# Editing a minibinder against a Bacteroidota RNA polymerase sigma-70 factor

Target sequence: MYTITSNEKDLVSLLIEGDEAAFEKLYRLYSGRLLAYLIKLLKSEYIACEVLQDVFIQVWNNRQHIDAEQAFRSYLFRIAENRVYDVFRKGARDKKLRAVLIQAAYKAYNPVEEAVCVKEWNQLLREAIDALPPKRRQVFQLVKMEERSYEEVSHMLDVSVSTVNDHIVKATKSIRENLERYHITVIGIMFFYWIS

Starting binder: MNAEENKERREYIIRLLEEAYAYAQEYQKTGSEKAKEEADRLIAKSLELFRDVDDDDPEQNLKISNMIAGTTMTLHAQ

All structures and binding outcomes here are model predictions, and experiments might show something different.

## Phe50 to Tyr

Problem: In the starting design, the current lead, binder Phe50 on helix 2 rests against target Lys40 and Leu41 and hydrogen-bonds to Lys40 through the backbone. What does Tyr do here?

Solution: The candidate ranks level, so the lead stands. Tyr keeps these contacts and adds target Tyr37, suggesting room for a hydroxyl but little need for one.

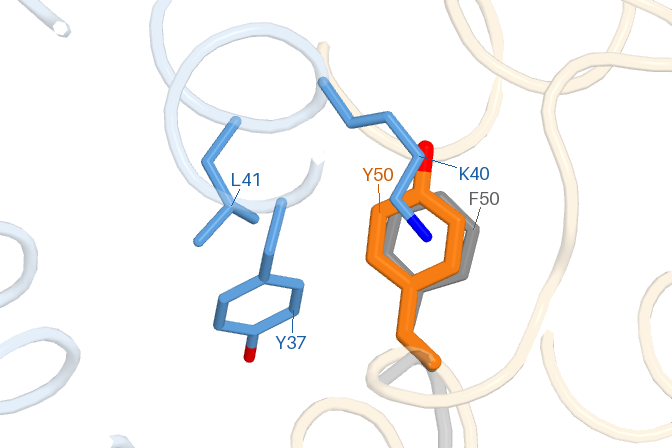
Phe50 to Tyr beside target Tyr37, Lys40 and Leu41, with the old side chain gray, the new one orange and the target blue. Each close-up shows one of several predicted models, with close polar atoms joined by dashes; the text goes by what most predictions agree on, which may be fewer bonds.

## Leu47 to Glu

Problem: Binder Leu47, on helix 2, contacts target Leu41 and Glu81, with a backbone hydrogen bond to Tyr37. How does Glu compare?

Solution: It is far less likely to bind, by the model, and is discarded. No reliable binding arrangement emerges. Replacing a hydrophobic contact with a negative charge beside target Glu81 probably explains this.

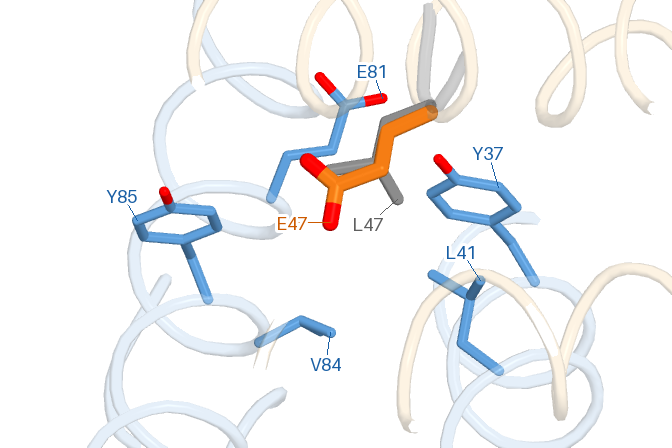
Leu47 to Glu, overlaid on the earlier pose, with target Leu41, Glu81 and Tyr85.

## Ile43 to Met

Problem: Binder Ile43, on helix 2, leans on target Tyr85. What happens with the more flexible Met?

Solution: The edit is computed to be neutral and is not kept. Met only grazes target Tyr85, which loses hydrogen bonds to binder Asp40 and His76. Binder Leu47 now reaches that ring and His76 bonds to target Arg89, perhaps compensating.

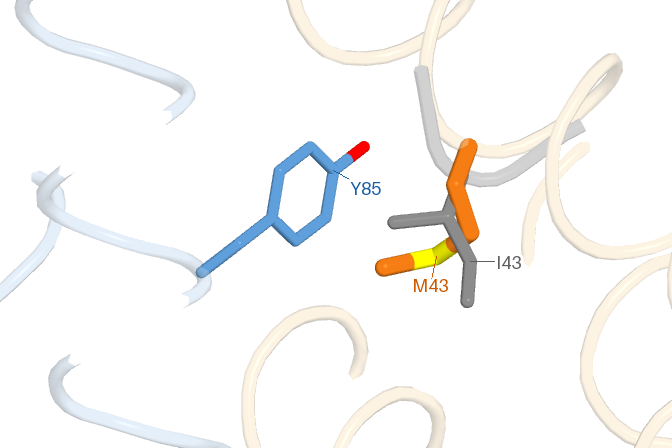
Ile43 to Met beside target Tyr85.

## Met73 to Phe

Problem: On helix 3, binder Met73 lies among target Phe88, Gly91, Ala92, Leu97, Arg98 and Leu101. How does Phe fare there?

Solution: It underperforms in silico and is dropped. The binder shifts, position 73 loses target Leu97 and Arg98, and binder His76 loses its hydrogen bond to target Tyr85. A rigid ring may fit poorly here.

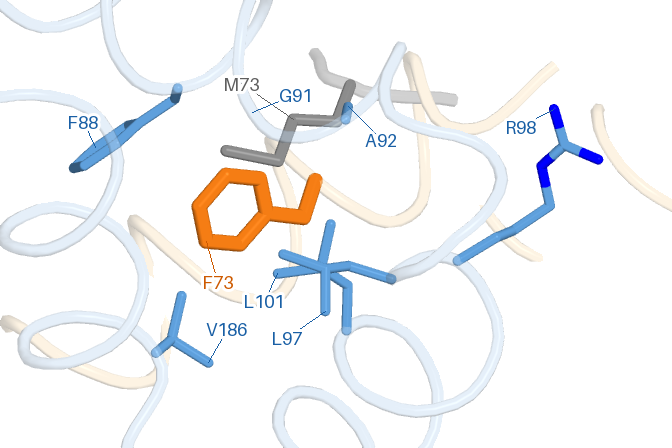
Met73 to Phe among target Phe88, Ala92, Leu97, Arg98 and Leu101.

## Ala69 to Val

Problem: Binder Ala69, on helix 3, touches target Phe88 and Leu101. What follows from branching it to Val?

Solution: The candidate ranks lower, leaving the lead unchanged. In an altered pose, Val trades target Leu101 for Met190, and binder Met73 loses target Phe88. Branching next to the backbone may be awkward in this helix.

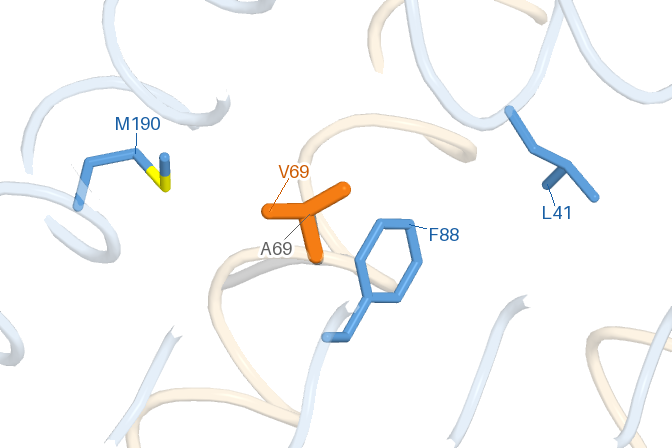
Ala69 to Val with target Leu41, Phe88 and Met190.

## Met73 to Tyr

Problem: Binder Met73 spans target residues from Phe88 to Leu101. What is the effect of Tyr, a ring with a polar tip?

Solution: Tyr is computed to be unfavorable and is set aside. The binder moves, and the ring reaches target Tyr193 but loses Leu97 and Leu101. The hydrogen bond from binder His76 to target Tyr85 again disappears, so ring bulk seems the shared problem.

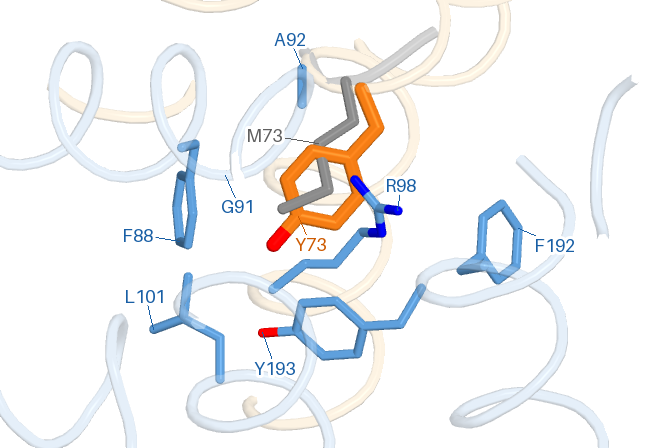
Met73 to Tyr among target Phe88, Ala92, Arg98, Leu101 and Tyr193.

## Arg51 to Gln

Problem: Binder Arg51, on helix 2, lies against target Tyr37 and Phe77 and forms a salt bridge with Glu81, close to positively charged Arg73 and Arg78. How does uncharged Gln compare?

Solution: By the model, it is less likely to bind, so Arg stays. Gln keeps both aromatic contacts and hydrogen-bonds to target Arg73 and Glu81 in a shifted pose. The salt bridge apparently matters more than the nearby repulsion.

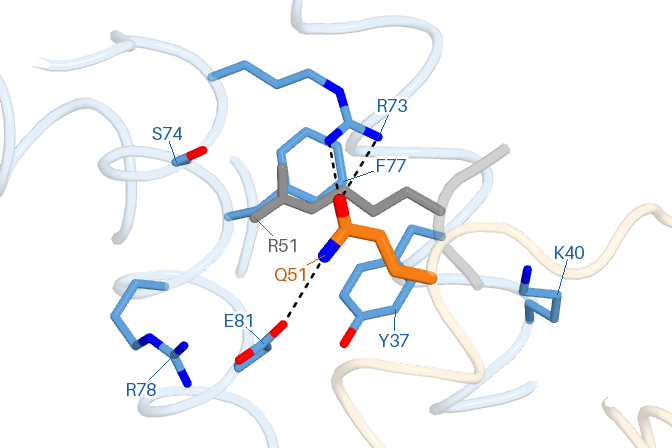
Arg51 to Gln with target Tyr37, Arg73, Phe77, Arg78 and Glu81.

## Thr71 to Phe

Problem: Binder Thr71, on helix 3, hydrogen-bonds to target Tyr106. What if it becomes Phe?

Solution: This candidate ranks below the current lead and goes no further. The binder repositions and Phe finds no lasting partner. Exchanging a hydrogen bond for an unpaired hydrophobic ring is a plausible cost.

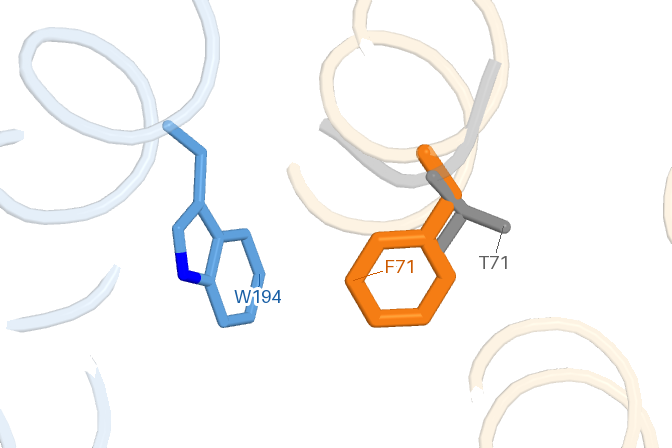
Thr71 to Phe near target Trp194.

## Phe50 to Leu

Problem: Binder Phe50 covers target Lys40 and Leu41. What changes with the smaller Leu?

Solution: Leu underperforms in silico, and Phe remains. Leu merely brushes target Tyr37 and Leu41, and its backbone bond to Lys40 is gone as the binder shifts, although binder Asp55 pairs with that lysine. Leu may lack the necessary reach.

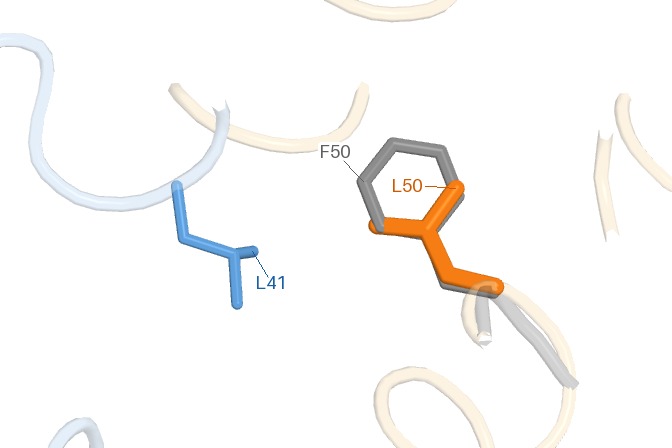
Phe50 to Leu beside target Leu41.

## Glu59 to Ala

Problem: Binder Glu59, on helix 3, touches target Val112. What does trimming it to Ala do?

Solution: The ranking hardly moves, and the lead stands. The pose changes and Ala makes no persistent target contact, suggesting that Glu contributes little.

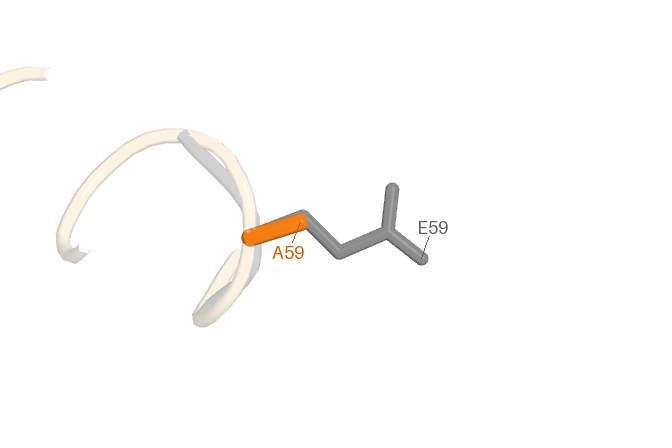
Glu59 to Ala, with no target residue close enough to draw.

## Leu17 to Phe

Problem: Binder Leu17, on helix 1, has a backbone hydrogen bond with target Tyr106. How does Phe fare?

Solution: The edit is computed to be unfavorable and is left behind. The binder moves, and Phe holds no stable target contact. The ring might disturb the binder's own packing, but the contacts do not settle the cause.

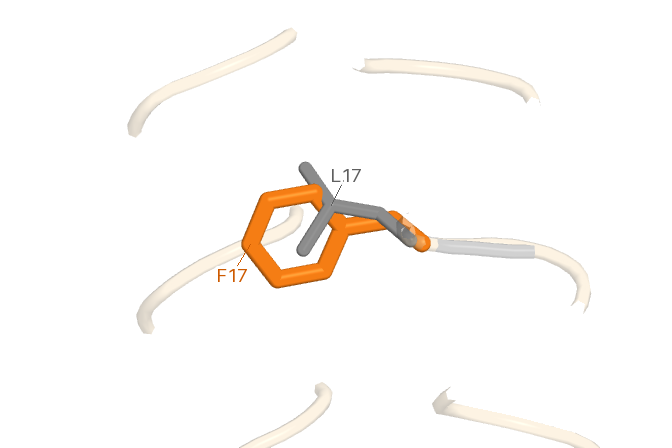
Leu17 to Phe, with no target residue within drawing range.

## Leu47 to Met

Problem: Binder Leu47 sits against target Leu41 and Glu81, with a backbone bond to Tyr37. What does unbranched Met do?

Solution: Met outperforms Leu in silico, and this candidate becomes the current lead. It retains those contacts and reaches target Tyr85. Binder Glu48 also gains a salt bridge to target Arg78, and binder Ser65 a hydrogen bond to target Leu41's backbone. A longer, uncharged chain seems to fill this site better.

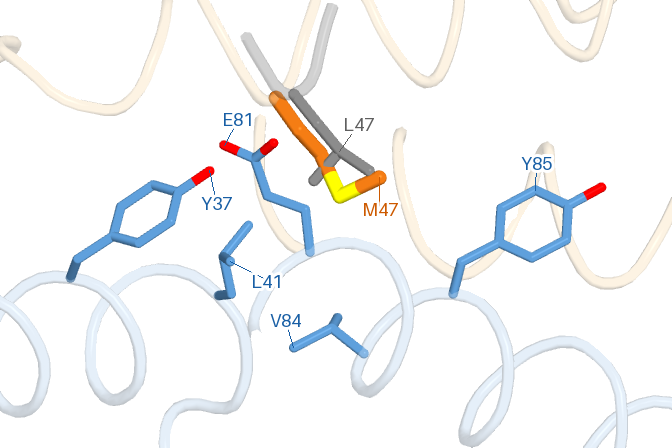
Leu47 to Met among target Tyr37, Leu41, Glu81, Val84 and Tyr85.

## Ala69 to Ile

Problem: In the current lead, now carrying Met47, binder Ala69 still meets target Phe88 and Leu101. How does Ile compare?

Solution: It ranks about equally and is not adopted. Ile keeps only target Phe88. The binder shifts, with helix 1 leaving target Tyr106 and binder Leu62 gaining target Ala108. Its extra carbon may offset the branching it shares with Val, though the lead also differs.

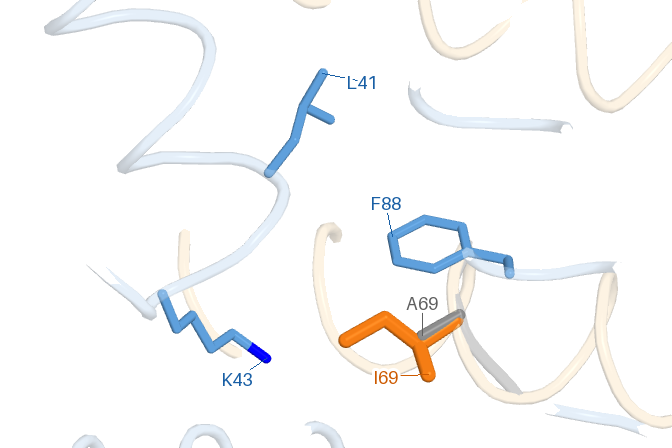
Ala69 to Ile with target Leu41, Lys43 and Phe88.

## Phe50 to Met

Problem: Binder Phe50 now contacts target Tyr37, Lys40 and Leu41. What happens with Met?

Solution: The model finds binding about as likely, so Phe stays. Met keeps target Leu41 and the backbone bond to Lys40, while binder Met47 gains target Val84. Unlike Leu, Met may be long enough to substitute for a ring.

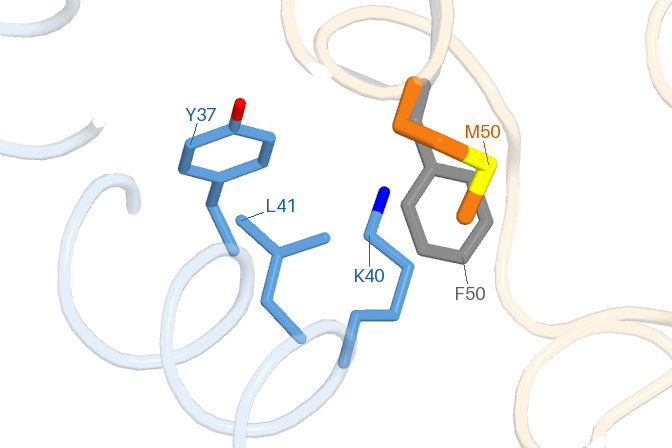
Phe50 to Met beside target Tyr37, Lys40 and Leu41.

## Met73 to Asn

Problem: Binder Met73 touches target Phe88, Gly91, Ala92, Leu97, Arg98 and Leu101. What is the effect of small, polar Asn?

Solution: In silico it performs much like the current lead, which is retained. Asn contacts only target Ala92, hydrogen-bonding to its backbone. As the pose changes, binder Leu62 gains target Ala108 and Tyr109, and binder Thr72 gains target Arg89. Met's broad packing thus appears replaceable.

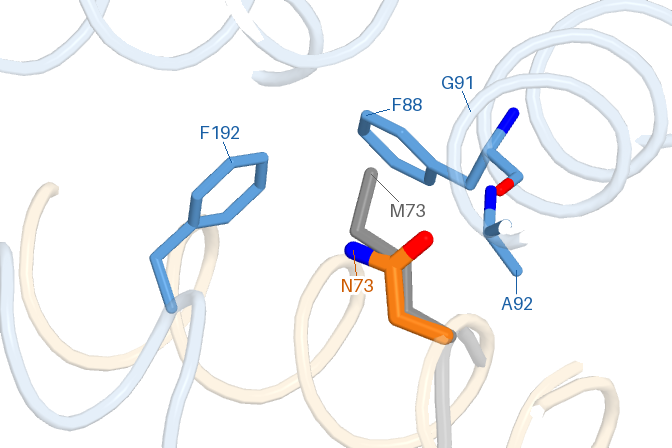
Met73 to Asn with target Phe88, Gly91, Ala92 and Phe192.

## His76 to Asp

Problem: Binder His76, on helix 3, hydrogen-bonds to target Tyr85 and rests against both it and Arg89. What does a negative charge do here?

Solution: Asp is computed to make little difference and is not carried forward. In a shifted pose it gives up target Tyr85 and forms a salt bridge with Arg89, probably an even trade.

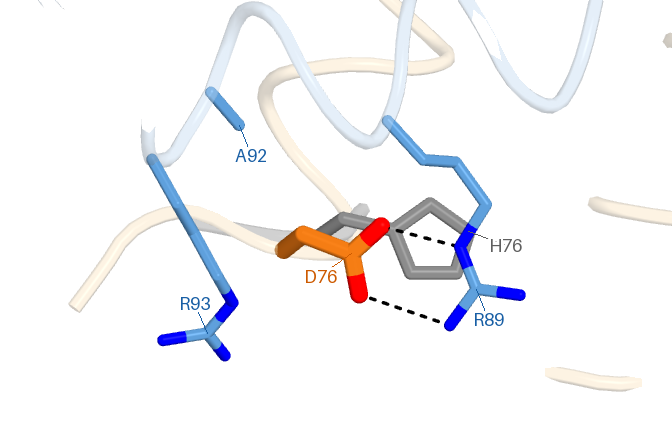
His76 to Asp near target Arg89, Ala92 and Arg93.

## Ala69 to Met

Problem: Binder Ala69 offers only a methyl group to target Phe88 and Leu101. How does Met fare?

Solution: The candidate ranks higher and becomes the current lead. Met keeps both partners, unlike Val or Ile, and probably fills the space better than Ala. Binder Tyr21 gains a hydrogen bond to target Glu180, while binder Leu62 and Asn66 reach target Ala108 and Val186, respectively. Helix 1 loses target Tyr106, and binder Glu59 loses target Pro111.

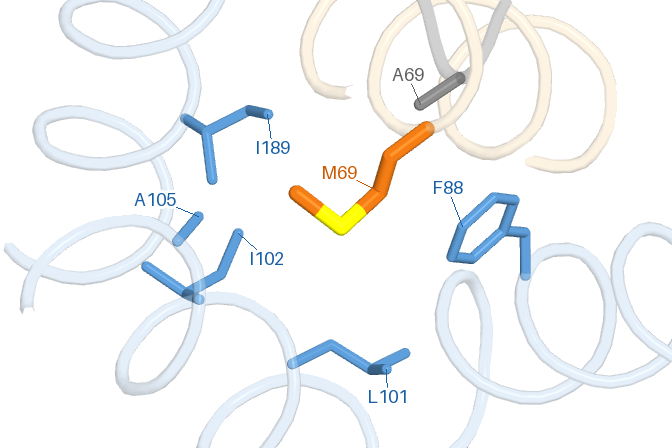
Ala69 to Met among target Phe88, Leu101, Ile102, Ala105 and Ile189.

## What the target wants

The best design combines Leu47 to Met with Ala69 to Met. It ranks above the start, with a confidently predicted interface.

Final binder: MNAEENKERREYIIRLLEEAYAYAQEYQKTGSEKAKEEADRLIAKSMELFRDVDDDDPEQNLKISNMIMGTTMTLHAQ

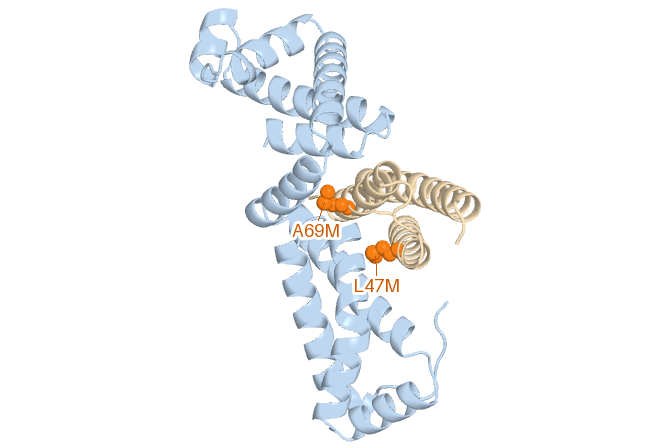
The final complex, with the target pale blue, the binder pale orange and the edited side chains as orange spheres.

Binder helices 2 and 3 carry most of the interface. The predictions favor flexible, hydrophobic Met at binder position 47, against target Leu41 and Glu81, and at 69, against target Phe88 and Leu101. They favor Arg at binder position 51, paired with target Glu81, and a ring or Met at 50, beside target Lys40 and Leu41.

The model tolerates more variety at other binder positions: Ile or Met at 43, Glu or Ala at 59, Met or Asn at 73, and His or Asp at 76. It disfavors Glu at 47 most strongly, and also Leu at 50, Gln at 51, Val at 69, Phe at 17 or 71, and Phe or Tyr at 73.